Student: The target is a bacterial addiction module toxin of the HicA family, with this sequence: MNTATKLLNAMRQNPNDWAMAKLLTVAKQHGIEVRSTGGSHHVFSHPSAKDPLSVPAHRPIKAIYIKRFVALIDQILE

The starting binder is a nanobody, numbered sequentially along its chain rather than by an antibody scheme: QVQLQESGGGLVQAGDSLRLSCAASGRTDGIGIMGWFRQAPGKEREFVAASGLYTSYRDSVKGRFTISRNNAKNTVYLQMNSLKPEDTAVYYCVASKRVYVVDMAIREKYDYWGQGTQVTVSS

Computed backbone of the complex, before any changes:
């Protein structure tokens, strides 16, 4: 099991205390393109996901955004 | 809104080294990827190297060329060793506000392009 898969599983179990670098590791594993919005937000997009997800880059990332990020991955995996 | 200025091109002999530099200015916040394309006379622009969340090289330059960045200066460098006549081209600096892309060799992923610097490698 690679690092990105372990990170995703950990996010599912506990969505608290995550930083953007970990989301980028998972995004790379799943072919999710990432765009910066003036440095304040990262926008995650993938053809298999209905809507892009905007996540504030401020540490730590609030748990609601981690839950939304996991949901984005789940859409892609279907 | 982003200006890219290349430097370091020139005429060298096969086997020599050159170091290209490219500085970004203007509204540079959010630049996540910087890199290089090149175009030989009569050919299409082709990917050389790019650096961002990961680093990617065209296969024909792997082991000879090294890309590096100084993010504080918004500057990307291309160290070109063991130059061959086939490396002769105009080298274009490129930049993107994307942080991660699946394929860095796709031209359309780059929002900003420099005017180019000539590299000529004689045998």
């Amino acid at each position: 099991m690679n690092t990105a898969t372990k990170l995703l599983n950990a996010m599912r179990q506990n969505p608290n205390d995550w930083a953007m670098a970990k989301l980028l590791t998972v995004a790379k594993q799943h072919g999710i393109e990432v765009r910066s919005t003036g440095g304040s937000h990262h926008v995650f997009s993938h053809p298999s996901a209905k809507d892009p997800l905007s996540v504030p880059a401020h540490r730590p990332i609030k748990a609601i955004y981690i839950k939304r990020f996991v949901a984005l991955i789940d859409q892609i995996l279907e | 809104q982003v200006q890219l200025q290349e430097s370091g091109g020139g005429l060298v002999q096969a086997g020599d080294s050159l170091r290209l530099s490219c500085a970004a200015s203007g509204r540079t916040d959010g630049i996540g990827i910087m890199g290089w394309f090149r175009q030989a006379p009569g050919k299409e622009r082709e990917f050389v190297a790019a650096s961002g969340l990961y680093t990617s090289y065209r296969d024909s330059v792997k082991g000879r060329f090294t890309i590096s960045r100084n993010n504080a200066k918004n500057t990307v460098y291309l160290q070109m060793n063991s130059l061959k006549p086939e490396d002769t081209a105009v080298y274009y600096c490129v930049a993107s506000k994307r942080v991660y892309v699946v394929d860095m060799a796709i031209r359309e992923k780059y929002d900003y392009w420099g005017q180019g610097t000539q590299v000529t490698v004689s045998s």

Where do they meet?

Tutor: The target's site includes helix residues Leu24 and Lys28, a strand from Glu33 to Ser36, nearby His42, and loop residues such as Gly31 and Gly38. The binder's CDR3 runs along that strand, with CDR1 and CDR2 at the margins. Every structure here, and every verdict on binding, is computed rather than measured.

Student: The first step is K97G. The binder's Lys97, in CDR3, has a backbone hydrogen bond with target Ser36. Is this a predicted improvement or a regression?

Tutor: Neither; it performs on par and is not kept. Glycine retains the bond, which needs no side chain, and binder Asp111 gains a salt bridge to target Arg35. The lysine side chain seems dispensable.

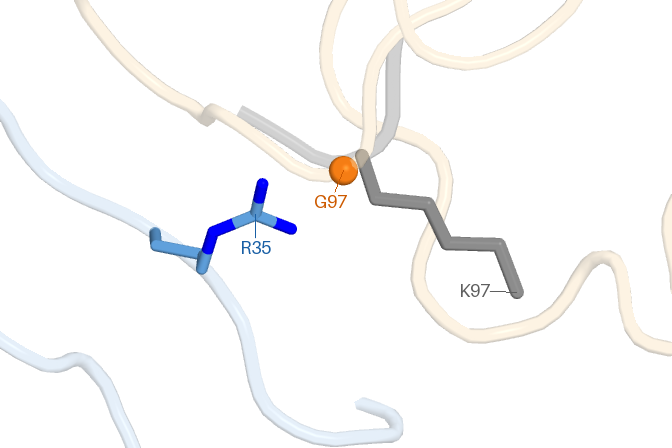
K97G near target Arg35, with old side chains in these close-ups gray, new ones orange and target residues blue. Only one of the repeated predictions is pictured each time, with dashes for its possible hydrogen bonds; the text goes by what most predictions agree on, which may be fewer bonds.

Student: Binder Val101, also in CDR3, rests against target Glu33. Is V101I predicted to be beneficial, detrimental or neutral?

Tutor: Strongly detrimental. No reliable complex emerges. Isoleucine is only one carbon larger, so space may be tight, but there are no contacts to confirm that.

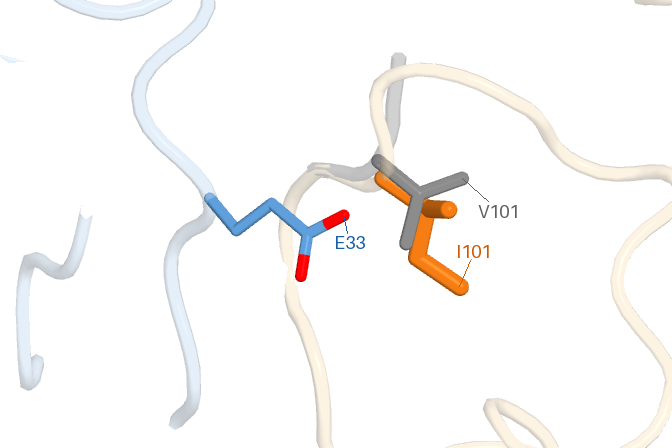
V101I beside target Glu33.

Student: Gly30, in the binder's CDR1, grazes target Ser36. With G30S, would we expect a poorer binder?

Tutor: Yes, a poorer one, with an uncertain binding position. The loop may need glycine's flexibility or its small size.

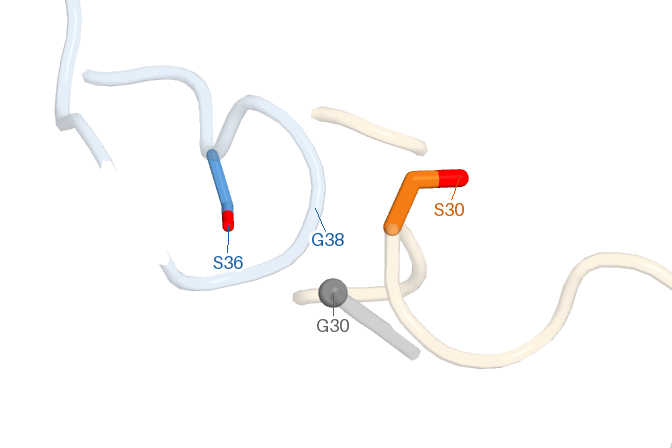
G30S with target Ser36 and Gly38.

Student: Back at binder Lys97, with its backbone bond to target Ser36, does K97N improve or worsen predicted binding?

Tutor: It improves it, and becomes the best design so far. The same bond persists, so the contacts don't explain the gain. Shedding a positive charge near target Arg35 could help, but glycine does that too without benefit.

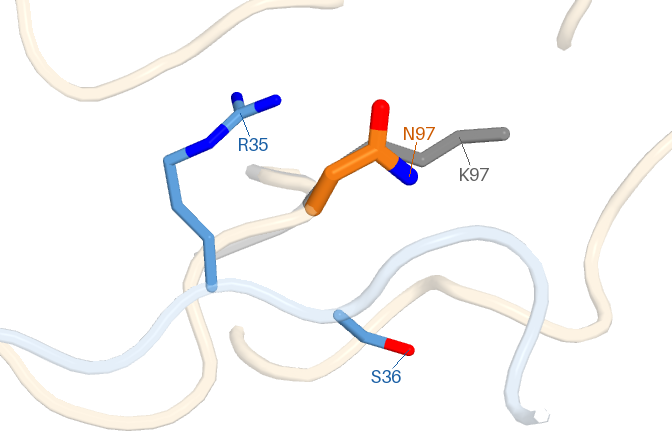
K97N with target Arg35 and Ser36.

Student: Next come G30M and V101K together. Binder Gly30 skims target Ser36, Gly38 and Gly39, while Val101 lies against Glu33. Which label does the prediction give?

Tutor: Detrimental, by a wide margin, and the binder cannot be placed with confidence. Lysine might seem a natural partner for glutamate, but both mutations lengthen side chains at positions that already look sensitive. Either could be responsible.

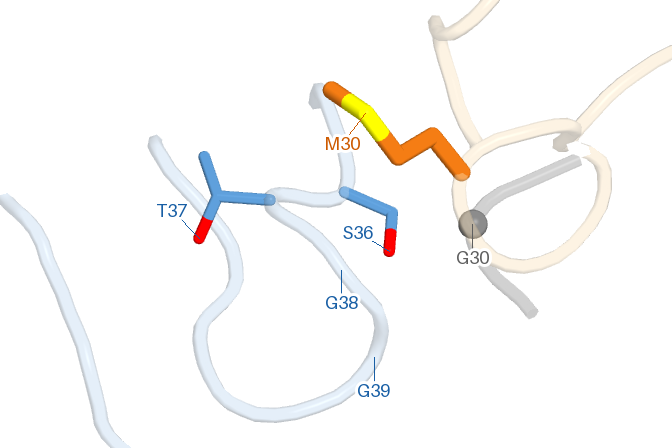
G30M with target Ser36, Thr37, Gly38 and Gly39.

Student: In the best design so far, binder Arg98 forms a salt bridge with target Glu33 and leans on Arg35. Would R98D weaken predicted binding?

Tutor: No, it strengthens it greatly, and is carried forward. Asp98 forms a salt bridge with Arg35, as does binder Asp111. Binder Val102 also settles against Glu33 and gains a backbone hydrogen bond to it. Replacing like-charge repulsion with attraction at Arg35 probably outweighs the lost bridge.

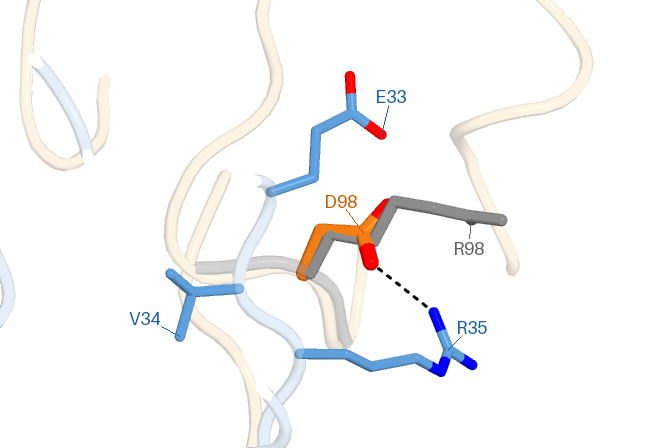
R98D with target Glu33, Val34 and Arg35.

Student: Lys109, later in the binder's CDR3, forms a salt bridge with target Glu33. Is K109Y a predicted advance or a setback?

Tutor: A large setback, leaving no trustworthy model of the complex. Tyrosine cannot supply the positive charge, which likely matters with Arg98 gone, although its bulk could also interfere.

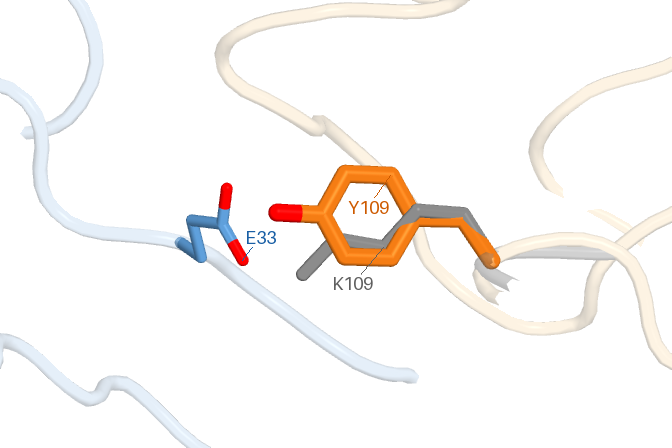
K109Y laid onto the earlier design's pose, beside target Glu33.

Student: Binder Asp111 pairs with target Arg35. How would you label the predicted effect of D111E?

Tutor: Detrimental. Glutamate still makes the salt bridge, so the contacts show no clear cause. Perhaps the longer, more flexible side chain costs more to hold in place.

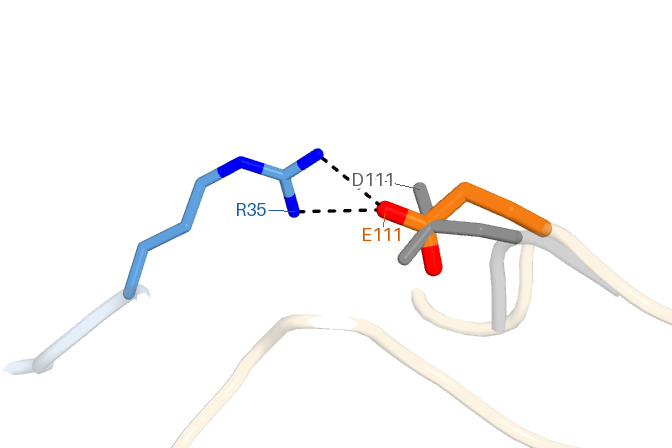
D111E beside target Arg35.

Student: Binder Asn97 has the backbone bond to target Ser36. Suppose N97L were present: is a poorer binder expected?

Tutor: Yes, a poorer one. Leucine keeps the bond and adds contact with target Arg35, so extra contact is no guarantee of a gain. A purely hydrocarbon side chain may suit this charged neighborhood less well than an amide.

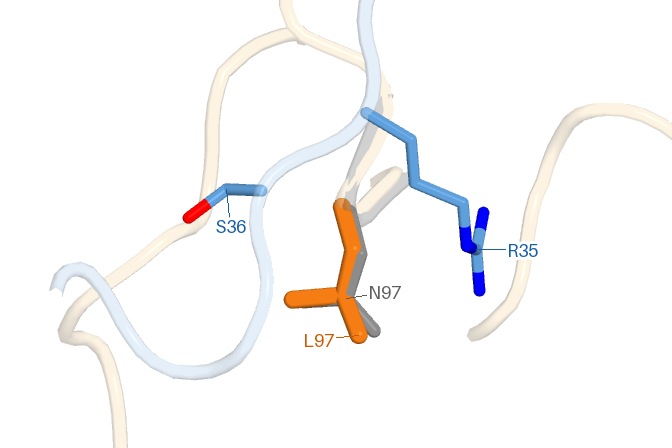
N97L with target Arg35 and Ser36.

Student: Binder Val99 nestles among target Leu24, Val34, Ser36 and His42, bonding backbone to backbone with Val34, and Asp111 pairs with Arg35. Do V99I and D111W together bring a predicted improvement or regression?

Tutor: A large regression. Ile99 keeps valine's contacts and also reaches Arg35. Trp111 lies against Arg35 but cannot form the salt bridge. That loss is the likelier cause, though this step doesn't separate the mutations.

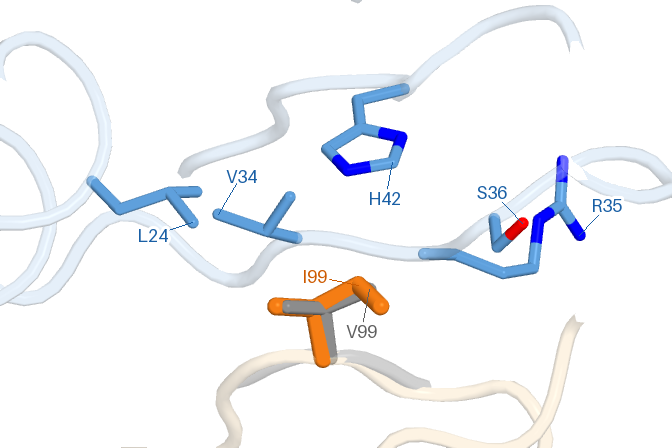
V99I with target Leu24, Val34, Arg35, Ser36 and His42.

Student: Now N97H with D103N, both in CDR3. Binder Asn97 bonds to the backbone of target Ser36, and Asp103 only brushes Glu33. Beneficial, detrimental or neutral in the prediction?

Tutor: Beneficial, and both are kept. His97 preserves the bond and rests against target Arg35, while Asn103 still just brushes Glu33. A polar ring may suit the arginine, and removing a negative charge near Glu33 may ease repulsion. Neither mutation can take the credit alone.

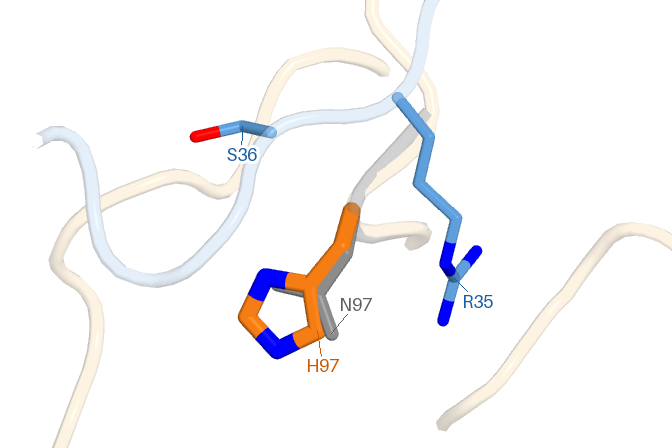
N97H with target Arg35 and Ser36.

Student: Take V99P with D111I. Binder Val99 sits by target Leu24 and His42 and bonds to Val34, while Asp111 pairs with Arg35. Would predicted binding suffer?

Tutor: Yes, severely, and no dependable arrangement is found. Proline lacks the backbone NH used in strand pairing, and isoleucine has no charge to offer Arg35. Either change could disrupt the interface.

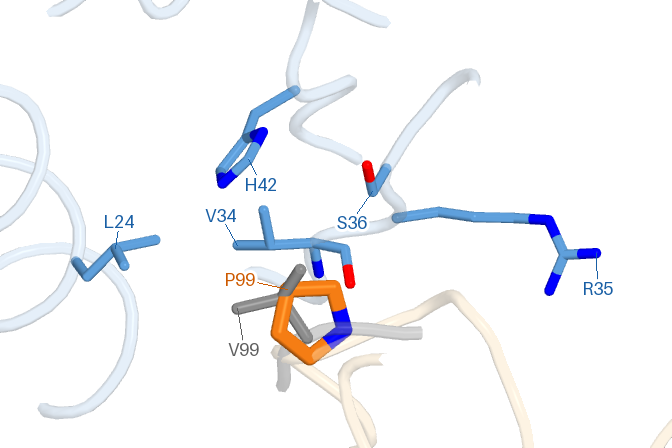
V99P laid onto the earlier design's pose, with target Leu24, Val34, Arg35, Ser36 and His42.

Student: Binder Gly30 skims target Ser36, Gly38 and Gly39, and Leu53 in CDR2 contacts Leu24 and Lys28. Is G30L with L53Y computed to be better or worse?

Tutor: Much worse. Leu30 makes only glancing contact. Tyr53 keeps leucine's partners and adds a hydrogen bond to target Thr25, but binder Tyr54 loses contact with Lys28, and Tyr100 with Gly31. The added bulk, from either mutation, may nudge the binder out of position.

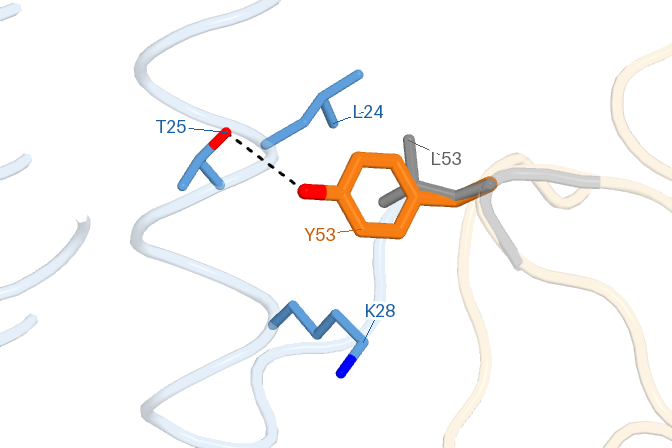
L53Y with target Leu24, Thr25 and Lys28.

Student: What is the predicted label for G30H with V101N? Binder Gly30 lightly touches that same stretch of the target, and Val101 rests on Glu33.

Tutor: Strongly detrimental. His30 presses against target Gly38 and Gly39, and Asn101 still meets Glu33, but binder Leu53 loses Lys28. The blame can't be divided, though the result fits a preference for glycine at 30 and valine at 101.

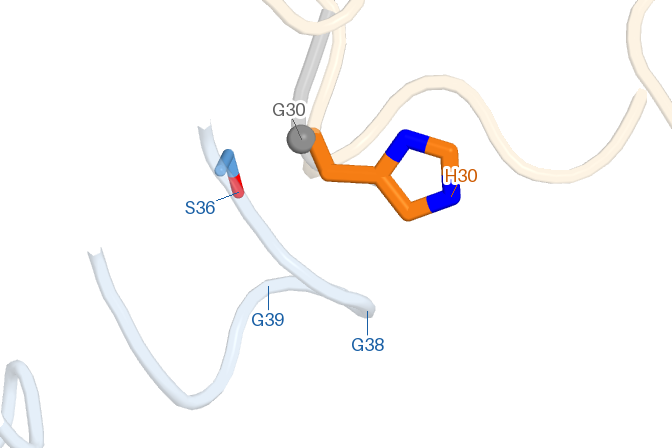
G30H with target Ser36, Gly38 and Gly39.

Student: Suppose K109S replaces the binder lysine that pairs with target Glu33. Is the binder expected to be poorer?

Tutor: Yes, far poorer, with its placement unresolved. Small serine and bulky tyrosine both fare badly here, which points to the lost salt bridge more than to crowding.

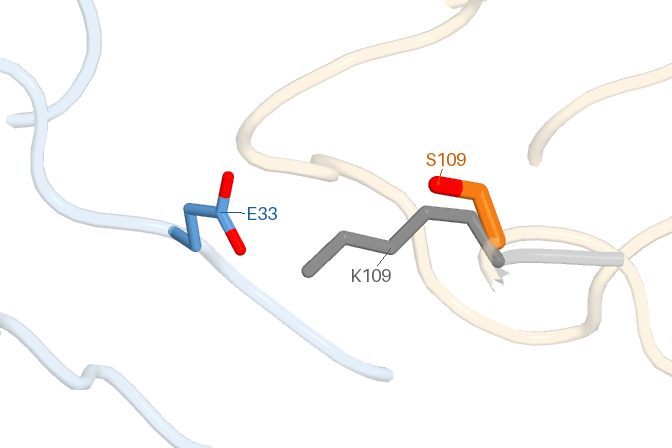
K109S laid onto the earlier design's pose, beside target Glu33.

Student: Binder Tyr100 lies against target Lys28, Gly31, Ile32 and Val34, with a backbone bond to Val34, and Asp111 pairs with Arg35. Is Y100K with D111Y a predicted improvement or regression?

Tutor: A steep regression, with no credible bound structure. Lysine trades a broad ring for a positive charge near Lys28, and Tyr111 gives up the charge that matches Arg35. Both could plausibly hurt.

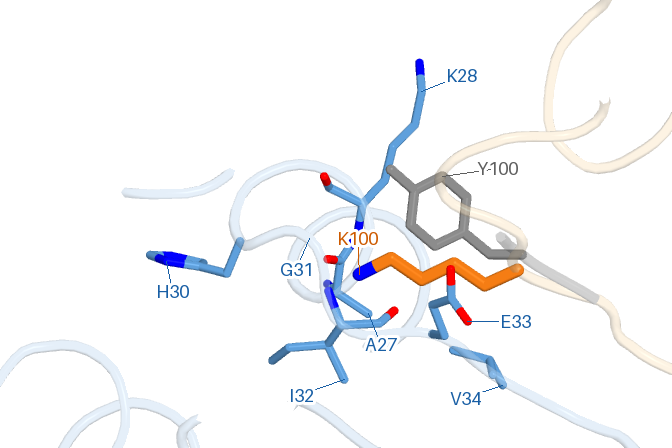
Y100K laid onto the earlier design's pose, with target Ala27, Lys28 and His30 through Val34.

Student: Binder Tyr54, in CDR2, leans on target Lys28, while His97 contacts Arg35 and bonds to Ser36. Which predicted label fits Y54N with H97Y?

Tutor: Detrimental. Asn54 hardly reaches Lys28. Tyr97 keeps the backbone bond but loses the Arg35 contact, and binder Val99 loses His42. Thinner packing probably explains the decline, with each mutation's share unknown.

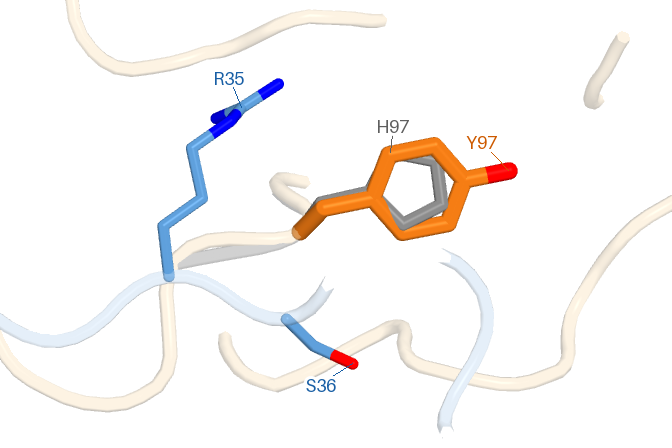
H97Y with target Arg35 and Ser36.

Student: Consider D98W with V99I. Binder Asp98 has a salt bridge to target Arg35, and Val99 sits among Leu24, Val34, Ser36 and His42. Would the pair lower predicted binding?

Tutor: No, it raises it, giving a new best design so far. Trp98 spreads across target Glu33, Val34 and Arg35, while Ile99 keeps valine's contacts and backbone bond to Val34. The broad ring may make up for the lost bridge, especially as Asp111 still pairs with Arg35, and isoleucine may fill its space better. Neither is tested alone, though the earlier V99I and D111W decline now points more toward Trp111.

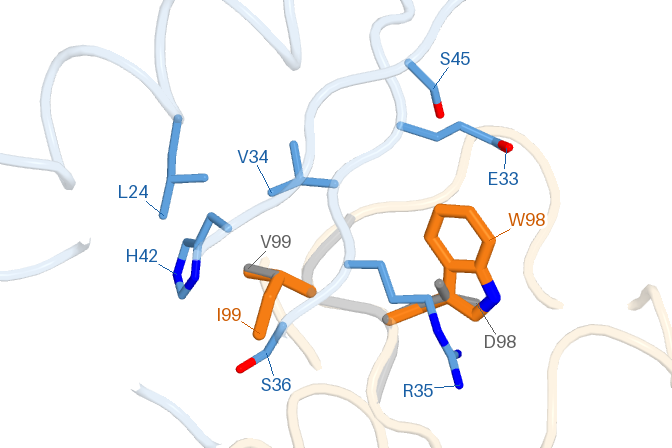
V99I and D98W with target Leu24, Glu33, Val34, Arg35, Ser36, His42 and Ser45.

Student: Binder Ser96, in CDR3, only grazes target Arg35. Is S96T a predicted gain or loss?

Tutor: Neither; it performs about equally and is not kept. Threonine remains just as peripheral, and binder Leu53 loses its Lys28 contact without evident cost.

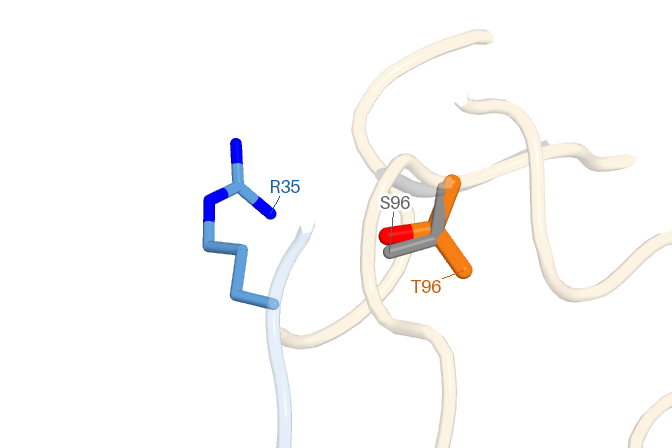
S96T beside target Arg35.

Student: Which design is best overall?

Tutor: The one carrying K97H, R98W, V99I and D103N relative to the start. It is predicted to bind far better, and its interface is modelled with confidence. Its sequence is: QVQLQESGGGLVQAGDSLRLSCAASGRTDGIGIMGWFRQAPGKEREFVAASGLYTSYRDSVKGRFTISRNNAKNTVYLQMNSLKPEDTAVYYCVASHWIYVVNMAIREKYDYWGQGTQVTVSS

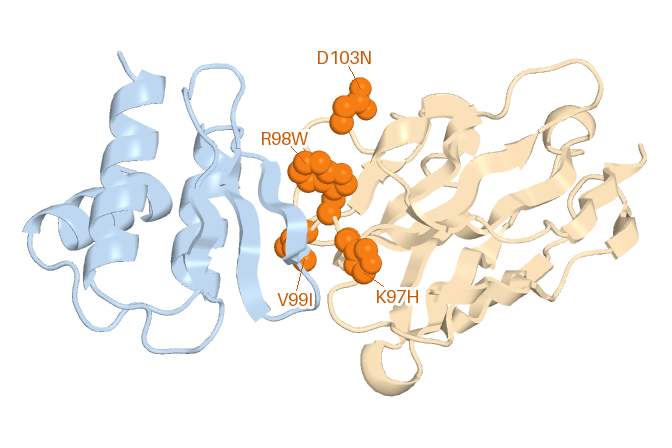
The whole final complex, with the target pale blue, the binder pale orange and side chains that differ from the start as orange spheres.

Student: So what does this target want from a binder?

Tutor: The predictions favor a CDR3 that pairs backbone to backbone with the target's strand, through binder position 97 to Ser36 and positions 99 and 100 to Val34. They favor a branched hydrophobic residue at 99, facing Leu24 and His42, and retaining Tyr100 and Tyr54 against Lys28. Opposite charges matter on that strand: binder Lys109 for target Glu33, and Asp111, better than glutamate, for Arg35.

Near Arg35, position 97 does well with asparagine or histidine, and 98 with aspartate or tryptophan. Histidine and tryptophan appear only with their partner mutations, Asn103 and Ile99.

The predictions argue against arginine at 98, leucine at 97, replacing Gly30 or Val101, and removing the charge at 109 or 111. Proline at 99, lysine at 100 and tyrosine at 53 are also suspect, though each comes only in a paired mutation.